A minibinder against a YbhB/YbcL family protein

The starting design was a 68-residue helical minibinder that rested its first and third helices against a YbhB/YbcL family Raf kinase inhibitor-like protein from Rhodospirillales. All structures and binding effects described here came from computation, and none from measurement.

Target sequence: MMIVTSSAIKNGYFDDKYGKRGNDTEKKVPLLSFPFEIAEEPEGTVSYAWILEDEDAVPVAGFSWIHWMAANVRKKFIPEDFSRQNKDAIQGENSWGLIGYGGMTPPNTTHRYDLHVYALDTTLELQQGFSIEDLYRAMGEHILDSFTLSGKYTC

Starting design: DEQEEEDYRAFISKIRKLKMKLVNAEGDEKKKEEILQQAEEEMKEYLKKHPELTRVVENVKNELLSFA

The two are predicted to dock like this:
Amino acid sequence: MMIVTSSAIKNGYFDDKYGKRGNDTEKKVPLLSFPFEIAEEPEGTVSYAWILEDEDAVPVAGFSWIHWMAANVRKKFIPEDFSRQNKDAIQGENSWGLIGYGGMTPPNTTHRYDLHVYALDTTLELQQGFSIEDLYRAMGEHILDSFTLSGKYTC
Amino acid sequence: DEQEEEDYRAFISKIRKLKMKLVNAEGDEKKKEEILQQAEEEMKEYLKKHPELTRVVENVKNELLSFA
């Protein structure tokens, strides 16, 4: 069964550098994406996609906050800053309206952030800036396995 | 508390899976209705455990419906 791990998470918390206390921000949006790696993917896996979201935003913002979406990734080792440094991935529009990663910025309390990773039997027909609906629709029947990596970030 | 957080995580995980199914039911209104019925049952069960969290459930429901 597929597993996902990250050196950015220690004792259940993301390193400060990948969120609002990091030094790599633009217009108050943290831009440095965290590294992670995928292992034990099912036979037939062609590509990976993922959604990083904060479902603790519902009580505050009225909806889940989308921090990062990517698709058509063929690597299992995702380096730090992949969002800006990748050459071949297609990335979605996050809830700030930017394409790519926007880091953890909990406004009130410690929030939990979930990276939902999907192993797919195909690449997907998506354009840069795709929506979460576009991703769900494109993945459809192609999902072979999934794993959720979770970490907290303090306010 | 820890139980409240665990209950919320289980609830929202189920709703997220239904959200994906709802998007993939595009053009099948009968299937969408079945999915929304399942979501309603999950919301009712969550509210039985946490009757004070009506606004949270309303926010979750409204977001889910935006995918219908």

The binder's first helix ran from the target's acidic E55 and D56, which paired with binder R16 and R9, to a target helix bearing Y136. There binder K19, M20, V23 and N24 gathered, and E26, in the loop beyond, paired with target R137. From the third helix, binder N59 and E63 hydrogen-bonded to the target's backbone, while F67 lay against target I132 and E133. Swaps are named by binder position, and each mutant was made from and compared with the working design, the best found up to that point.

1. The K19R mutant was predicted to bind about as well as the starting design. The lysine, in the first helix, had simply rested on target Y136. Arginine kept that contact, added a hydrogen bond to the same tyrosine and formed a salt bridge with target E53. The new bonds may only have repaid the cost of ordering a flexible side chain and stripping away its water. K19 stayed.

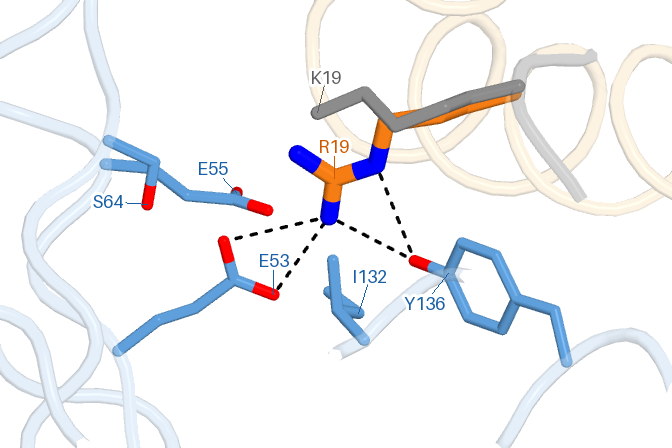
The K19R swap among target E53, E55, S64, I132 and Y136, with the old side chain gray, the new one orange and the target's residues blue. Throughout, dashed lines are the polar contacts of just the one model drawn; the discussion ignores those that don't recur across predictions.

2. With R9E, the modelled grip on the target was looser than before. In the first helix, R9 had formed a salt bridge with target D56 while lying against the like-charged target R112. Glutamate turned that apparent repulsion into a salt bridge, but gave up D56. The original pairing seemed to be worth more, perhaps because an acid was also unwelcome near D56, and R9 was retained.

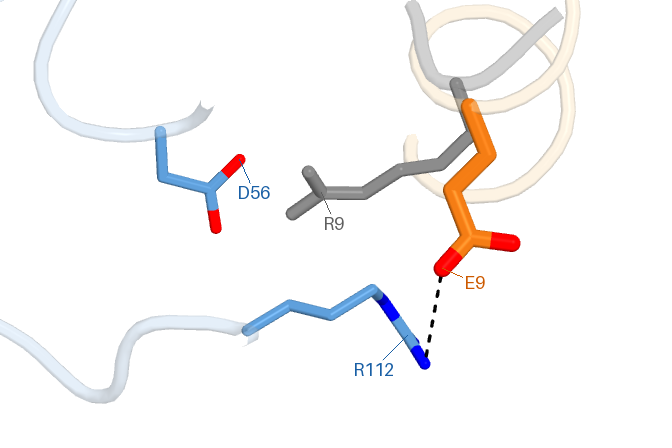
The R9E swap beside target D56 and R112.

3. It seemed that R9N left predicted affinity lower. The neutral asparagine touched target R112 and hydrogen-bonded to it, but made no contact with D56. Both replacements had therefore relieved the like-charge encounter and both had sacrificed the D56 salt bridge, which pointed to that bridge as the likely value of arginine here. The swap was dropped.

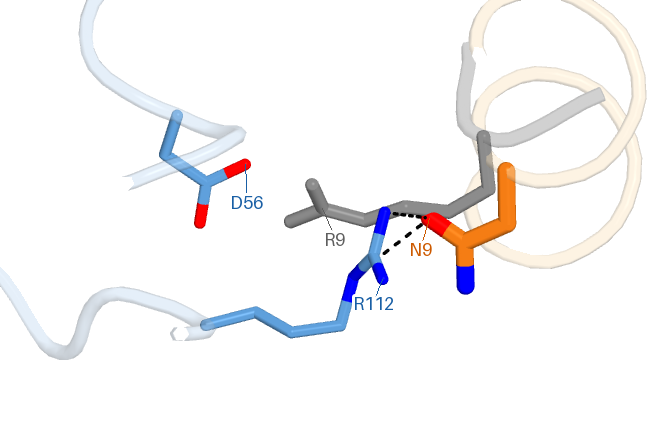
The R9N swap, shown with target D56 and R112.

4. The F67V mutant was expected to bind far less tightly than the working design. Near the end of the third helix, the phenyl ring had covered target I132 and E133, whereas valine reached only E133. Losing the nonpolar contact with I132 was the probable cause, although valine is also a poorer helix former. F67 remained.

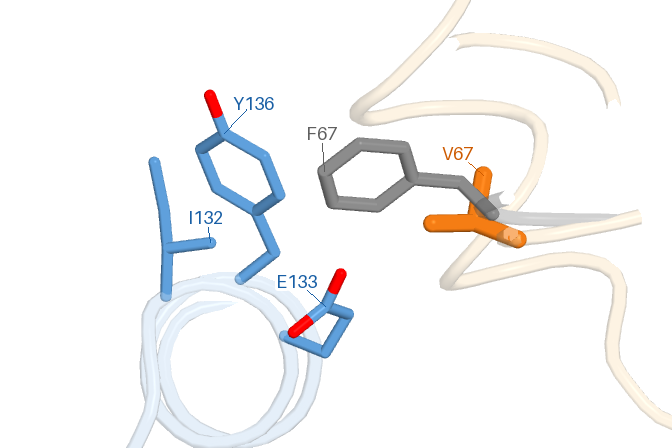
The F67V swap facing target I132, E133 and Y136.

5. The computed hold of the E26D mutant was scarcely tighter or looser than before. Aspartate carries the same charge as glutamate on a chain one carbon shorter, and the salt bridge from the binder's loop to target R137 dwindled to a glancing contact. That pair evidently contributed little, as is common where water competes for the charges. The working design kept E26.

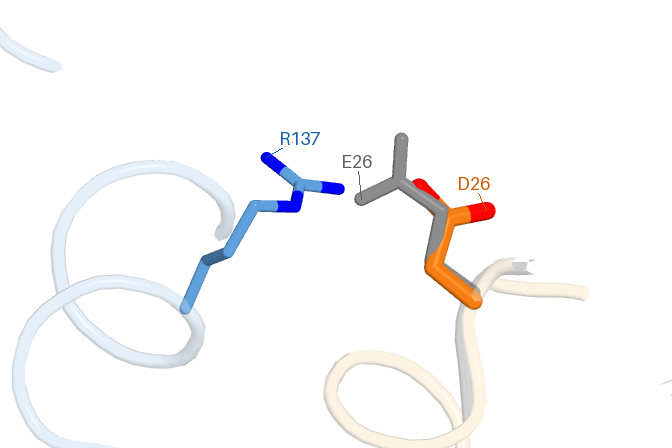
The E26D swap near target R137.

6. Together, I12K, N24A and E26Q appeared to leave predicted affinity much lower. In the first helix, lysine lay against target E55 as isoleucine had and added a salt bridge, while alanine lost the hydrogen bond from N24 to the backbone of target Y136. In the loop, glutamine exchanged the salt bridge with target R137 for a hydrogen bond. The third helix shifted its contacts too: F67 gained target Y136, but N59 lost its bond to target V58, and E63 let go of target F63 and S64. The loss of backbone bonds was a plausible cause, though no single swap could be blamed, and none was kept.

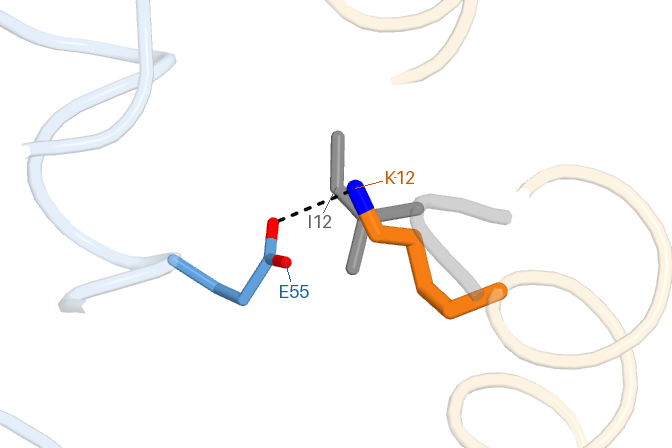
The I12K swap of this mutant against target E55.

7. The mutant combining R16G, V23Y and N59K was predicted to bind far more weakly than the working design. It found no reliable position on the target, so only the old contacts could be read. R16 had bonded to target E55 and H116, V23 had nestled against target E133, Y136 and R137, and N59 had hydrogen-bonded to the backbone of target V58. Glycine removed a side chain and may have loosened the first helix, while tyrosine or lysine may have been too large for their sites. These effects could not be separated, and the mutant was discarded.

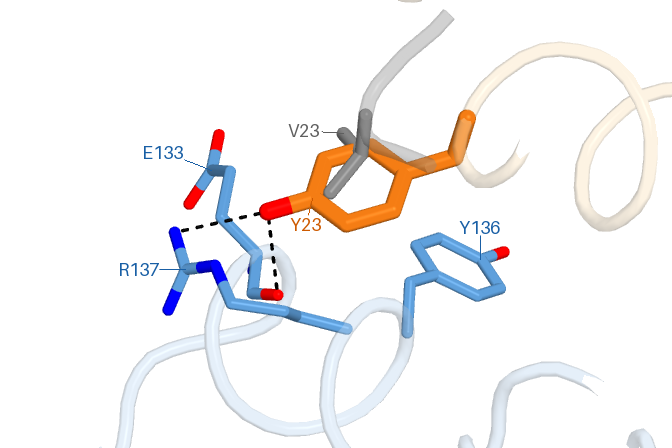
The V23Y swap of this mutant with target E133, Y136 and R137.

8. With V56T, the modelled grip was tighter than before. This position in the binder's third helix only grazed target V58 and P59, whether it held valine or threonine. The two side chains are similar in shape, with a hydroxyl in place of a methyl. A more polar group may have suited the rim of the interface, but the contacts did not explain the gain. The mutant became the working design.

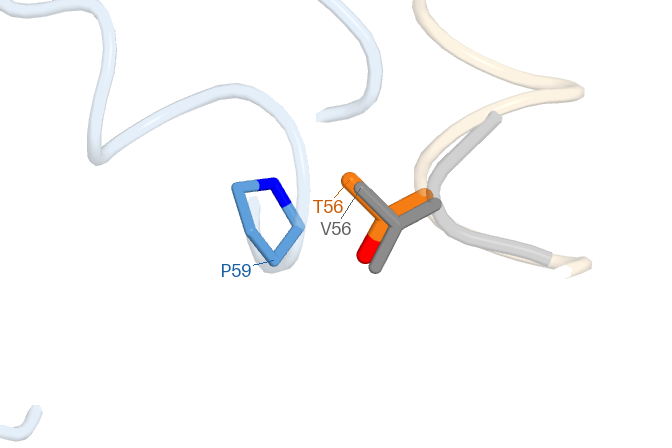
The V56T swap next to target P59.

9. It seemed that Y8F left computed affinity lower. From the first helix, the tyrosine had hydrogen-bonded to the backbone of target E55. Phenylalanine, lacking the hydroxyl, rested on target P59 instead. Elsewhere, binder N59 and V60 gained contacts with target P59 and V58, and binder V23 lost touch with target E133. The new contacts apparently did not make up for the missing hydrogen bond, and the swap was set aside.

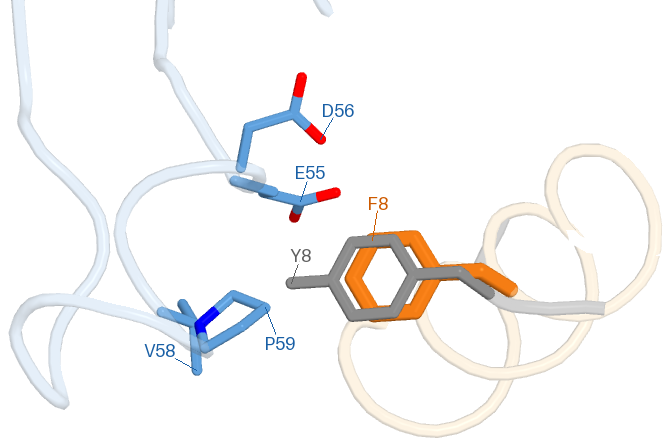
The Y8F swap among target E55, D56, V58 and P59.

10. The mutant carrying Y8L, R9N and N59E was expected to bind much less tightly than the working design. Its placement on the target was too uncertain to assign contacts. Leucine could not supply the hydrogen bond that Y8 had made, R9N had already been unfavorable alone, and glutamate put a charge where N59 had donated a hydrogen bond to the target's backbone. All three may have contributed, and none was carried forward.

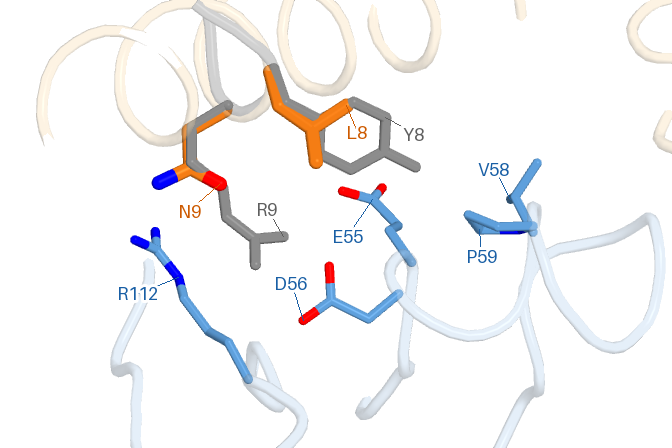
The R9N and Y8L swaps, with the mutant laid onto the earlier design's pose, near target E55, D56, V58, P59 and R112.

11. The predicted hold of the Y8W mutant was firmer than before. Tryptophan gave up the tyrosine's bond to the backbone of target E55, but hydrogen-bonded to target D56 and spread its larger ring over target V58 and P59. The gain came even though binder K19 and V23 lost their respective contacts with target Y136 and E133. Set beside Y8F, this suggested that the site favored an aromatic ring able to donate a hydrogen bond as well as cover nonpolar surface. W8 joined T56 in the working design.

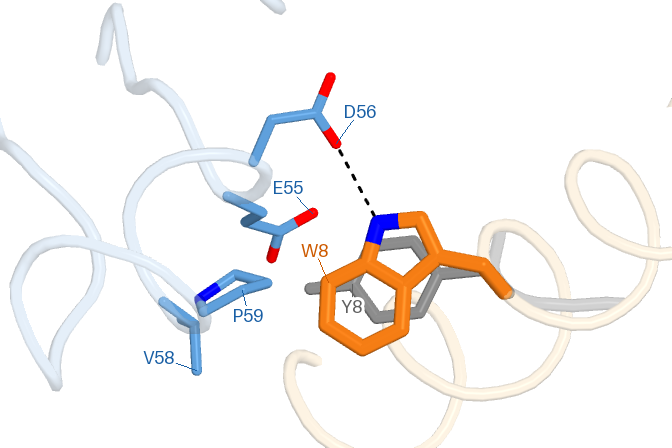
The Y8W swap, shown with target E55, D56, V58 and P59.

12. N59G appeared to leave modelled affinity far lower. The asparagine had hydrogen-bonded to the backbone of target V58 and fitted against target G62, and glycine hardly reached either. A new salt bridge from binder E5 to target R112 and the restored contacts of K19 and V23 did not compensate. The lost bond and close fit probably mattered, as might glycine's tendency to destabilize a helix. N59 was retained.

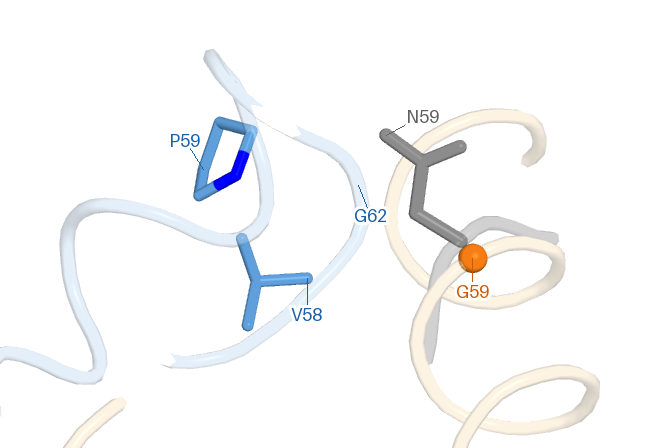
The N59G swap opposite target V58, P59 and G62.

13. The N24Q mutant was predicted to bind about as tightly as the working design. Glutamine offered the same amide on a longer chain and preserved the hydrogen bond to the backbone of target Y136. Nearby, binder K19, M20 and V23 picked up contacts with target Y136, M139 and E133, to no clear benefit. Either amide seemed to serve, and the working design was left unchanged.

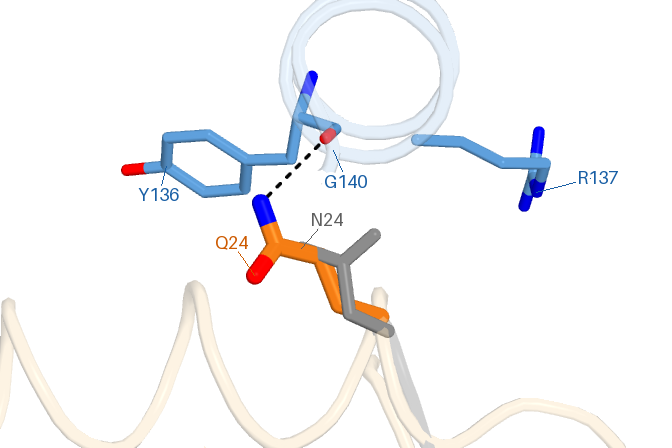
The N24Q swap beside target Y136, R137 and G140.

14. With I12A, the computed grip was essentially no different from before. Isoleucine had leaned on target E55, which alanine only brushed. Binder W8 now touched E55, and binder E5 paired with target K152. These contacts or alanine's preference for helices may have offset the loss, or nonpolar contact with a glutamate may never have been worth much. The swap was not adopted.

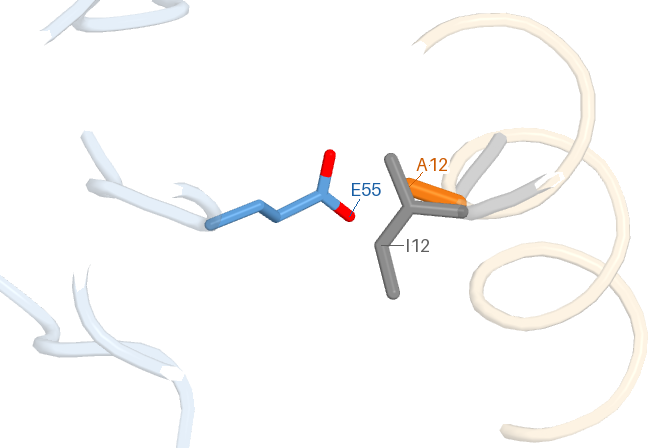
The I12A swap facing target E55.

15. It seemed that I12M, M20Y and N24Q together left predicted affinity higher. M12 lay against target E55 as isoleucine had, and Q24 kept the bond to the backbone of target Y136. The contacts changed most at binder position 20, midway between R16 and Q24 on the first helix. Methionine had touched target Y118 and Y136, whereas tyrosine covered Y136, M139 and I143 and hydrogen-bonded to the backbone of target G140. Binder R16, meanwhile, lost its hydrogen bond to target H116. The tyrosine offered a plausible explanation, and N24Q alone had been neutral, but neither M20Y nor I12M was tested separately. All three entered the working design.

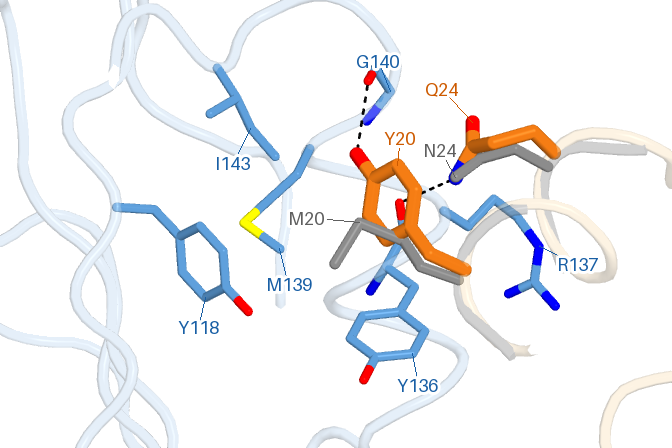
The M20Y and N24Q swaps among target Y118, Y136, R137, M139, G140 and I143.

16. The S66R mutant was expected to bind about as well as the working design. Serine, late in the third helix, had made only faint contact with target E133. Arginine skimmed E133 and target F63 but formed no salt bridge, so the added charge apparently found no steady partner. S66 stayed.

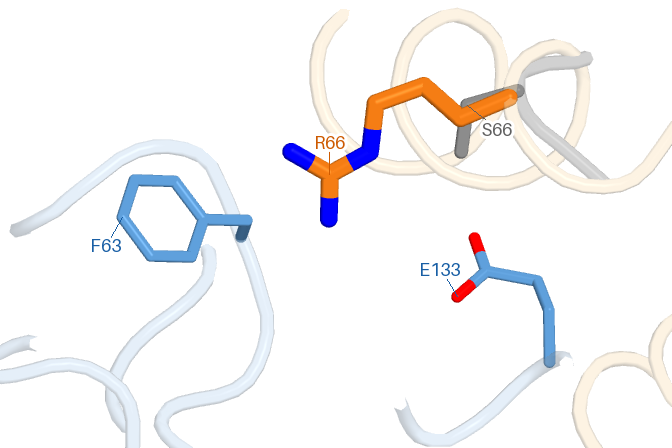
The S66R swap near target F63 and E133.

The best design overall was mutant 15, which differed from the start by Y8W, I12M, M20Y, N24Q and V56T. It was predicted to bind far more tightly than the starting design, and its interface was modelled with confidence.

Final design: DEQEEEDWRAFMSKIRKLKYKLVQAEGDEKKKEEILQQAEEEMKEYLKKHPELTRTVENVKNELLSFA

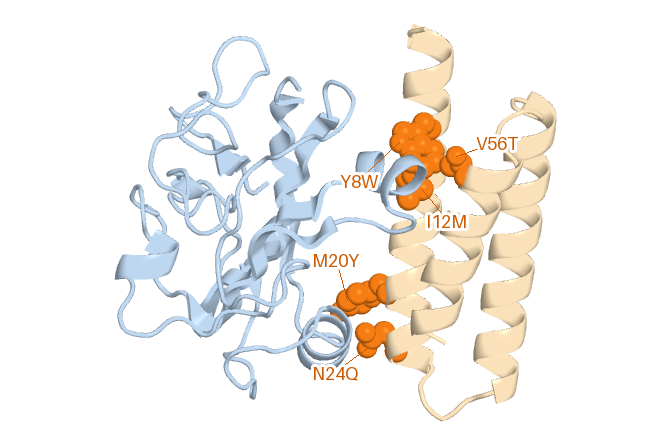
The whole final complex, with the target pale blue, the binder pale orange and the side chains that differ from the start as orange spheres.

The predictions favored a binder that combined aromatic cover of the target's nonpolar patches with well-placed hydrogen bonds. The clearest support was for tryptophan at binder position 8, against target D56 and V58; arginine at 9, paired with target D56; asparagine at 59, bonded to the backbone of target V58; and phenylalanine at 67, over target I132. Threonine was preferred to valine at binder position 56, for reasons that remained unclear. Tyrosine at 20, across target Y136, M139 and I143, was favored as part of a combination, and either amide suited position 24. Binder R16, V23 and E63 also stayed in the interface, though their individual worth was untested. Positions 12, 19, 26 and 66 tolerated the single swaps tried, with no clear reward for added charge or polar contacts. The changes to avoid were shrinking F67 or N59, removing the hydrogen-bond donor from the ring at position 8, and giving up the salt bridge to target D56 for a contact with target R112.